Mutational analysis of a minibinder against a TonB C-terminal domain-containing protein

The target was a TonB C-terminal domain-containing protein from Acidipila sp. EB88.

Target sequence: MQLEQSNTAATPAPLLAVEVLSDTQGLDFNPYMKSLTTSLKPTWQDTLAKAAIPLPDFTGTAVGIRFTVKHDGSVDRLRITSPSGSVAFDRAAWNALLQSAPMPPLPAAFTAAGLELQIRFTAAARSAGSR

Starting binder sequence: SKLDELFKEYSKIKNYFYDKLTEIMKNNGDLDDDELEKKVKKYQKEFIEKNIDLFKKYGIDTSELEKLKSVNSKSFSKFRRKVRDILEELLKNQ

All structures and outcomes described here were computed, and none has been tested experimentally.

The first variant, Y18F+M25K, altered the binder's first helix, where Y18 lay against target T81 and P83, and M25 against target I80, D90, R91 and W94. It was predicted to be a far weaker binder than the starting design. No reliable bound arrangement emerged. Placing a charge in methionine's partly hydrophobic site may have been costly, but the loss of the tyrosine hydroxyl was not tested separately.

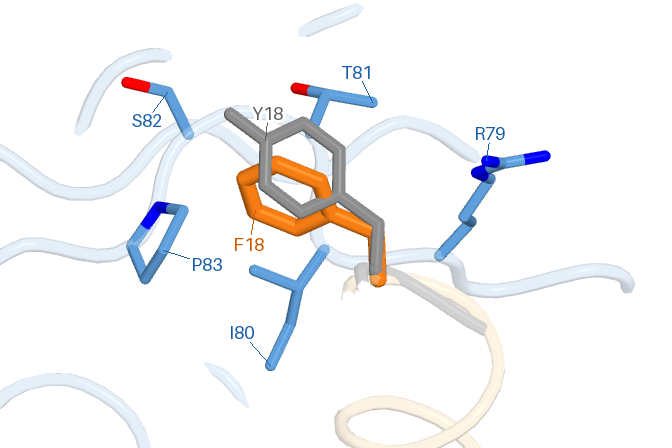
Y18F overlaid on the starting design's pose near target R79 to P83, with the old side chain gray, the new one orange and target residues blue. Dashes in these pictures mark polar contacts in a single prediction; a bond that most other predictions lack is treated as absent in the text.

D19E lengthened a first-helix aspartate that formed a salt bridge with target R79. Predicted affinity was essentially unaltered. The glutamate made no persistent target contact, suggesting that the bridge contributed little. The starting design was retained.

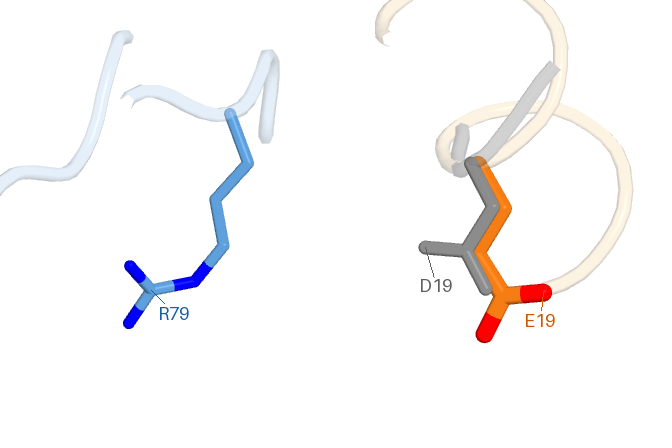
D19E beside target R79.

L31K changed a binder loop residue whose backbone hydrogen-bonded to target R91. The mutation was predicted to impair binding and was dropped. K31 had no lasting contact with the target. Although lysine has the same backbone groups, its charge may have been unwelcome near the arginine, or the loop may have needed leucine to hold its shape.

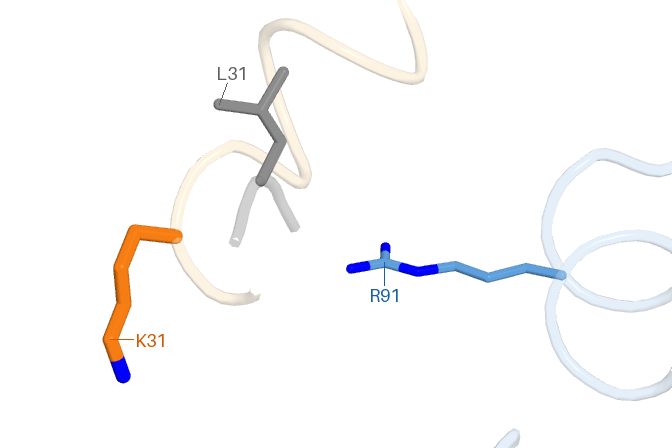
L31K beside target R91.

Y18A+K67Y removed the ring resting on target T81 and P83 and replaced a third-helix lysine that had no stable target contact. This variant was a stronger binder in the model and became the best design so far. A18 still met T81 and P83, while Y67 stayed clear of the target. Binder F17 gained contact with P83 and binder L21 with target D90, although binder S77 lost its hydrogen bond to the backbone of target S84. Alanine may have let the helix settle closer, but neither mutation could be credited alone.

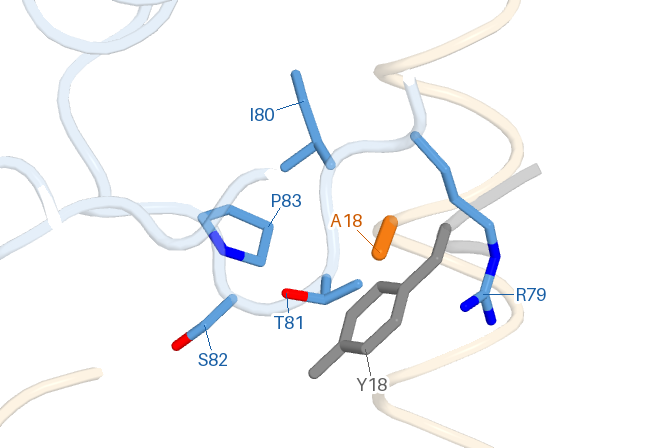
Y18A with target R79 to P83.

In D32Y+V40F, the binder's loop aspartate had only grazed target R91, whereas its second-helix valine had packed against target V87. Predicted affinity was severely compromised, and the pair was discarded. The new residues kept those contacts, but binder L21 lost target I80 and D90, and binder L36 lost R91. The phenylalanine may have wedged the surfaces apart, though the tyrosine could also have contributed.

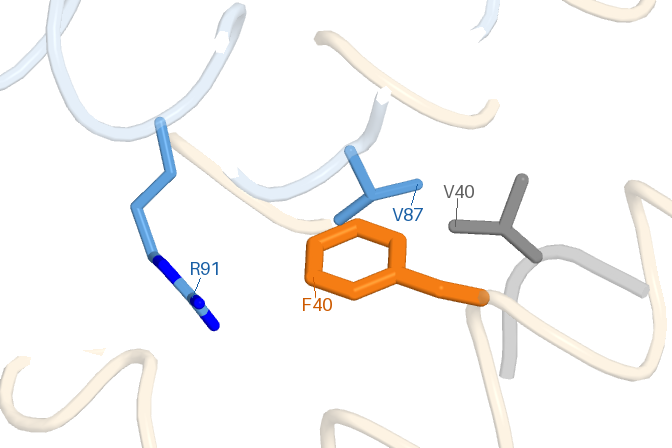
V40F with target V87 and R91.

M25I placed a shorter, branched side chain where methionine had reached target I80, D90, R91 and W94. It was predicted to improve binding and was carried forward. I25 kept these partners except I80. Binder L21 gained target V87 as binder E37 lost it, and binder K14 formed a hydrogen bond to the backbone of target T81. A less flexible hydrophobic residue probably fitted this site more snugly.

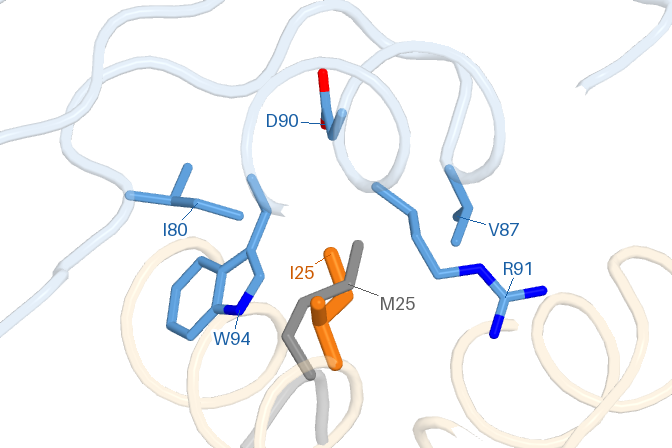
M25I among target I80, V87, D90, R91 and W94.

R80L replaced an arginine in the binder's fourth helix that hydrogen-bonded to the backbone of target P83. The variant was expected to bind more strongly and became the best design so far. L80 only brushed the target loop from P83 to G85, but binder R84 now hydrogen-bonded to target S82 and the P83 backbone. Binder S77 exchanged a hydrogen bond to the G85 backbone for packing against that residue. The benefit may have come from reseating the helix, since leucine itself made little contact.

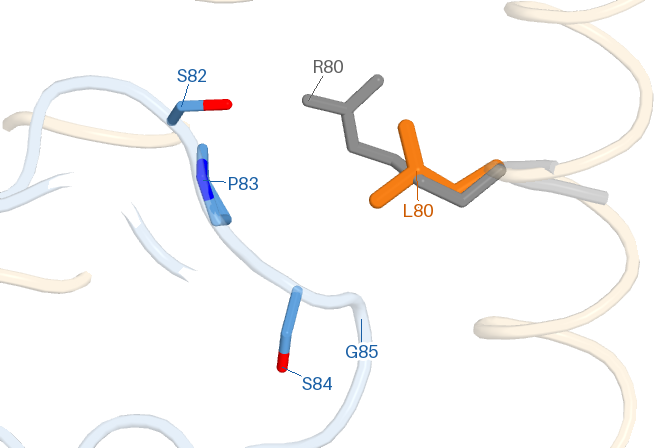
R80L beside target S82 to G85.

N15D+L31Y combined a change at a first-helix asparagine, which lightly touched target R79, with another at the loop leucine bonded to target R91. Computed affinity was reduced, and the pair was set aside. D15 made no steady contact, and Y31 merely skimmed R91. Binder N28 gained contacts with target R91 and N95, but binder L21 lost target D90 and binder D33 lost target A88. As with L31K, the backbone hydrogen bond disappeared, hinting that leucine positioned the loop, although N15D may have shared the cost.

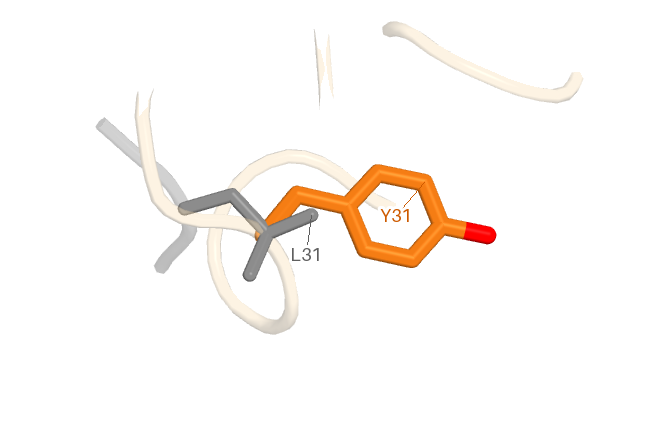
L31Y, with no target residue near enough to be drawn.

T22K replaced a first-helix threonine that hydrogen-bonded to the backbone of target I80 and rested against target W94. The model indicated impaired binding, so threonine stayed. K22 touched both residues but lacked the hydrogen bond, and the bridge from binder D19 to target R79 was lost. Given the D19E result, the missing hydrogen bond was the likelier cause.

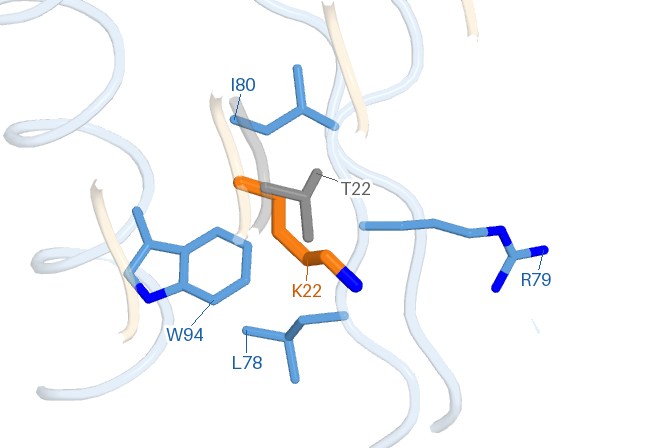
T22K with target L78, R79, I80 and W94.

K26E+L36A reversed the charge of a first-helix residue lying on target W94 and shortened a second-helix leucine packed against target V87 and R91. The variant was predicted to be a weaker binder and was not kept. E26 still lay on W94, but A36 scarcely reached R91 and no longer met V87. Binder L21 also lost V87, while binder I25 gained target I80. Poorer hydrophobic coverage of V87 was a plausible cause, though the charge reversal was not isolated.

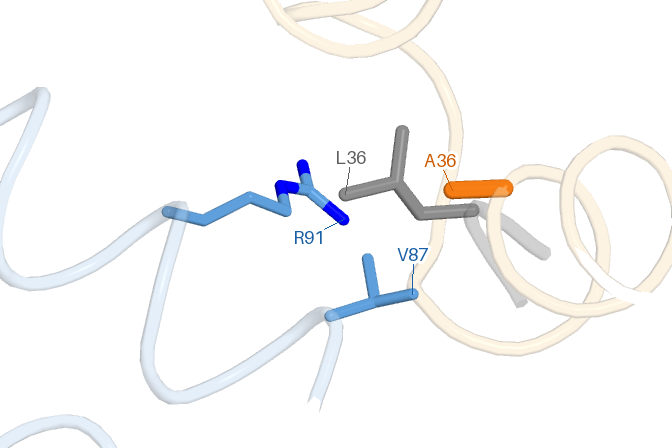
L36A with target V87 and R91.

T22S removed a methyl group from the threonine contacting target I80 and W94. Predicted affinity remained about level, and the best design so far stood. Serine preserved both the hydrogen bond to the I80 backbone and the W94 contact, and binder A18 gained contact with I80. The hydroxyl thus appeared to matter more than the methyl.

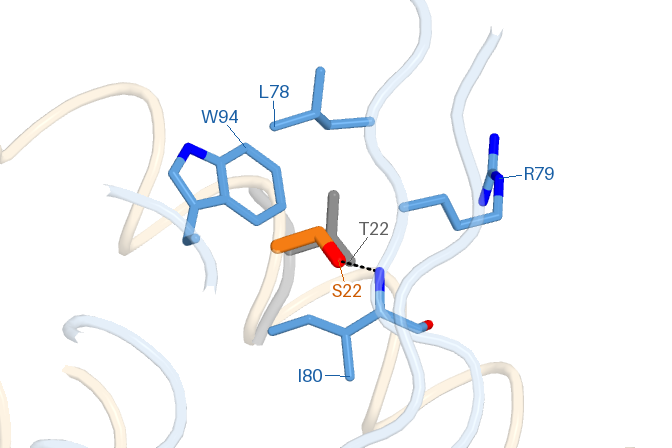
T22S with target L78, R79, I80 and W94.

R84E reversed the charge of the binder's fourth-helix arginine that hydrogen-bonded to target S82 and the P83 backbone. It scarcely moved predicted binding and was not adopted. E84 had no persistent partner on the target, but binder K14 shifted from the backbone of target T81 to S82, possibly compensating.

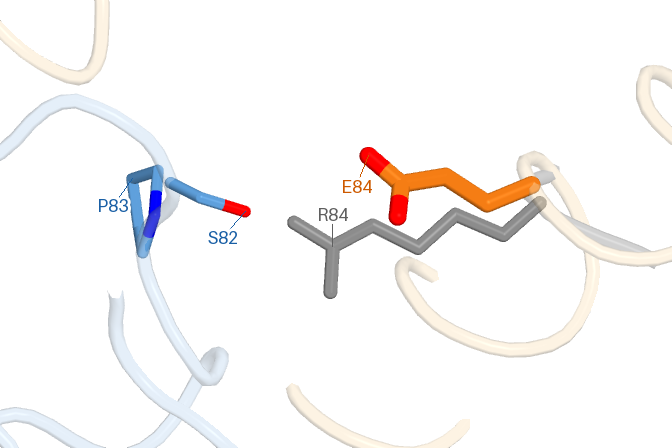
R84E beside target S82 and P83.

R81K+R84Q changed the same arginine together with binder R81, which glanced off the target loop from T59 to T61. The variant was modelled as about equally effective and was not retained. K81 made no steady contact, and Q84 only brushed target P83. The hydrogen bonds of binder R84 again seemed dispensable, making them an unlikely sole explanation for the gain from R80L.

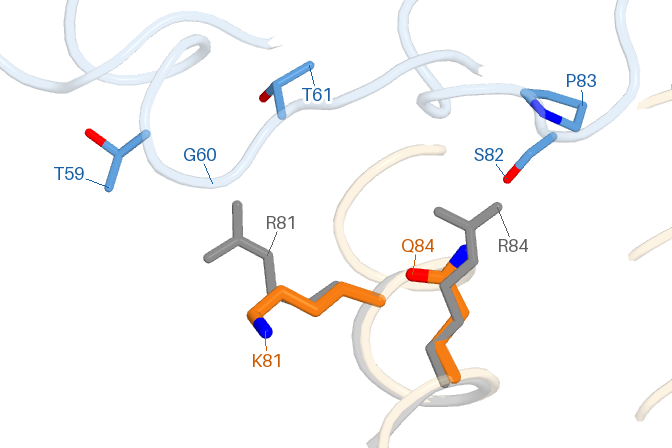
R81K+R84Q with target T59 to T61, S82 and P83.

I25V trimmed the isoleucine that sat against target D90, R91 and W94. Expected affinity was roughly unchanged, and isoleucine was kept. V25 retained R91 and W94 and reached target I80, while both it and binder L21 lost D90. A slightly smaller branched hydrophobe apparently sufficed.

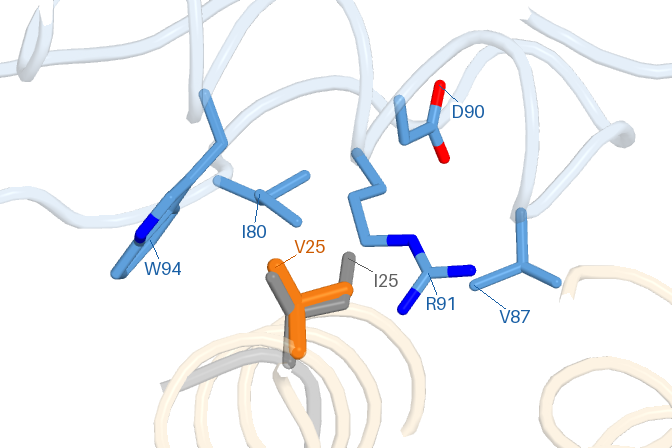
I25V among target I80, V87, D90, R91 and W94.

D19R put a positive charge in place of the aspartate paired with target R79. It made little difference to predicted binding and was not carried forward. R19 had no stable target contact and could presumably turn toward solvent, supporting the view that this salt bridge was optional.

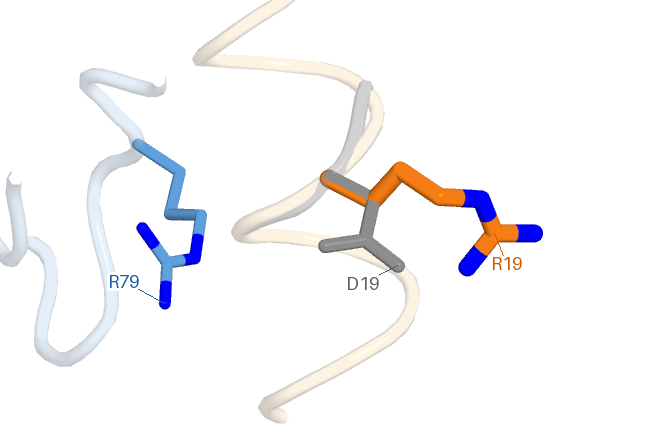
D19R beside target R79.

G29P introduced a rigid residue at a binder loop glycine in marginal contact with target R91. This variant was predicted to bind about as well as the best design so far, which was retained. P29 touched R91 just as lightly, and the loop seemed to tolerate the constraint.

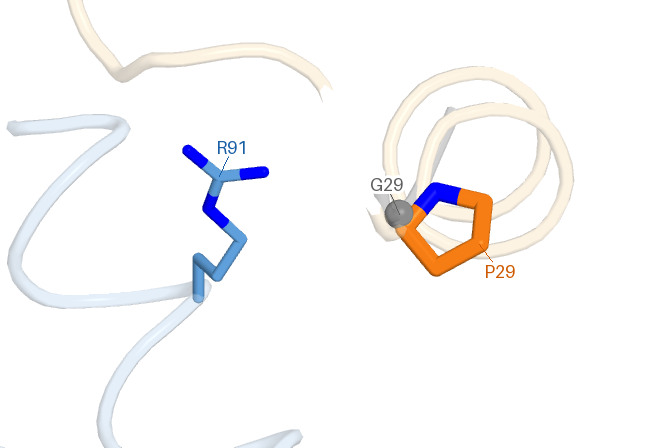
G29P beside target R91.

I25T introduced a hydroxyl where isoleucine packed on target D90, R91 and W94. Modelled affinity was compromised, and the mutation was dropped. T25 kept only W94, and binder L21 lost target V87, although the backbone of binder D32 gained a hydrogen bond to R91. Because the similarly shaped valine had been tolerated, polarity was the probable cause.

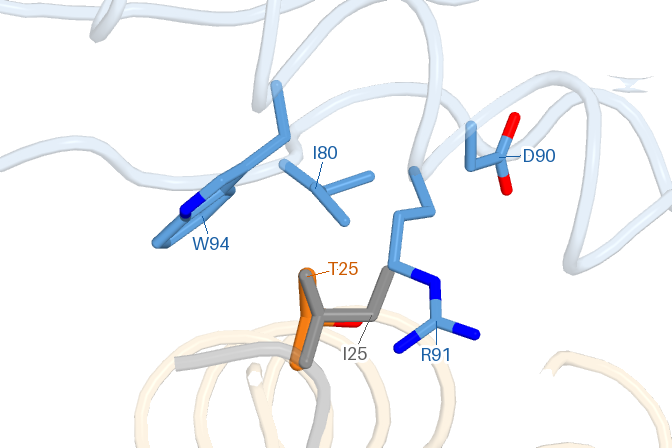
I25T with target I80, D90, R91 and W94.

T22I substituted a hydrophobic side chain for the threonine bonded to the backbone of target I80 and touching target W94. It was predicted to weaken binding and was not kept. I22 packed against target R79, I80 and W94 but could not form the hydrogen bond. Binder A18 gained I80, and binder L21 lost target P83. Together with the lysine and serine variants, this suggested that the site needed a small residue bearing a hydroxyl.

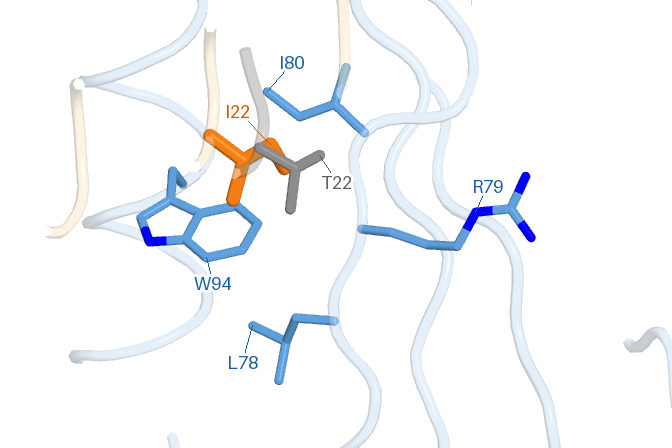
T22I with target L78, R79, I80 and W94.

The best design overall carried Y18A+M25I+K67Y+R80L. It was predicted to bind far better than the starting design, and its interface was modelled with confidence.

Final binder sequence: SKLDELFKEYSKIKNYFADKLTEIIKNNGDLDDDELEKKVKKYQKEFIEKNIDLFKKYGIDTSELEYLKSVNSKSFSKFLRKVRDILEELLKNQ

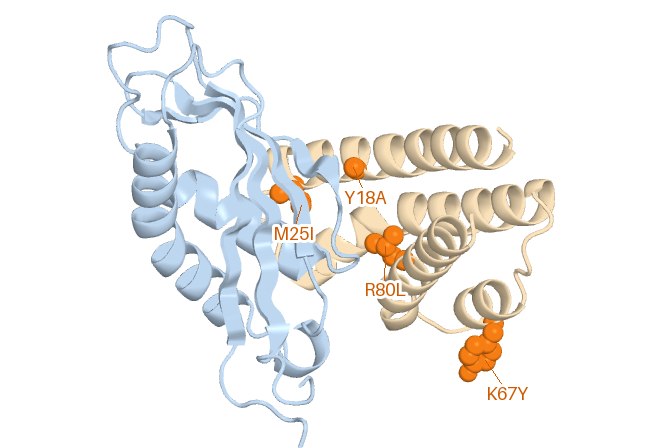
The final complex, with the target pale blue, the binder pale orange and side chains differing from the start shown as orange spheres.

Overall, the predictions favored close hydrophobic packing over target I80, P83, V87, R91 and W94. Binder L21 spanned target I80, P83, V87 and D90, with binder F17 and A18 against P83, although neither 17 nor 21 was mutated and alanine at 18 was tested only alongside K67Y. Binder position 25 was best served by isoleucine or valine against target R91 and W94, and position 22 by threonine or serine bonding to the target I80 backbone. Leucine was preferred at binder position 31, apparently to support the loop's hydrogen bond to R91, and over arginine at binder position 80, beside the target's P83 to G85 loop. Paired mutations tentatively supported keeping binder L36 and V40 over target V87. The salt bridge from binder D33 to R91 remained untested, whereas the polar contacts of binder D19 and R84 could be given up at little predicted cost. The changes to avoid were polar residues at binder position 25, larger side chains lacking the hydroxyl at 22, replacement of L31 and, less certainly, removing bulk at 36 or adding it at 40.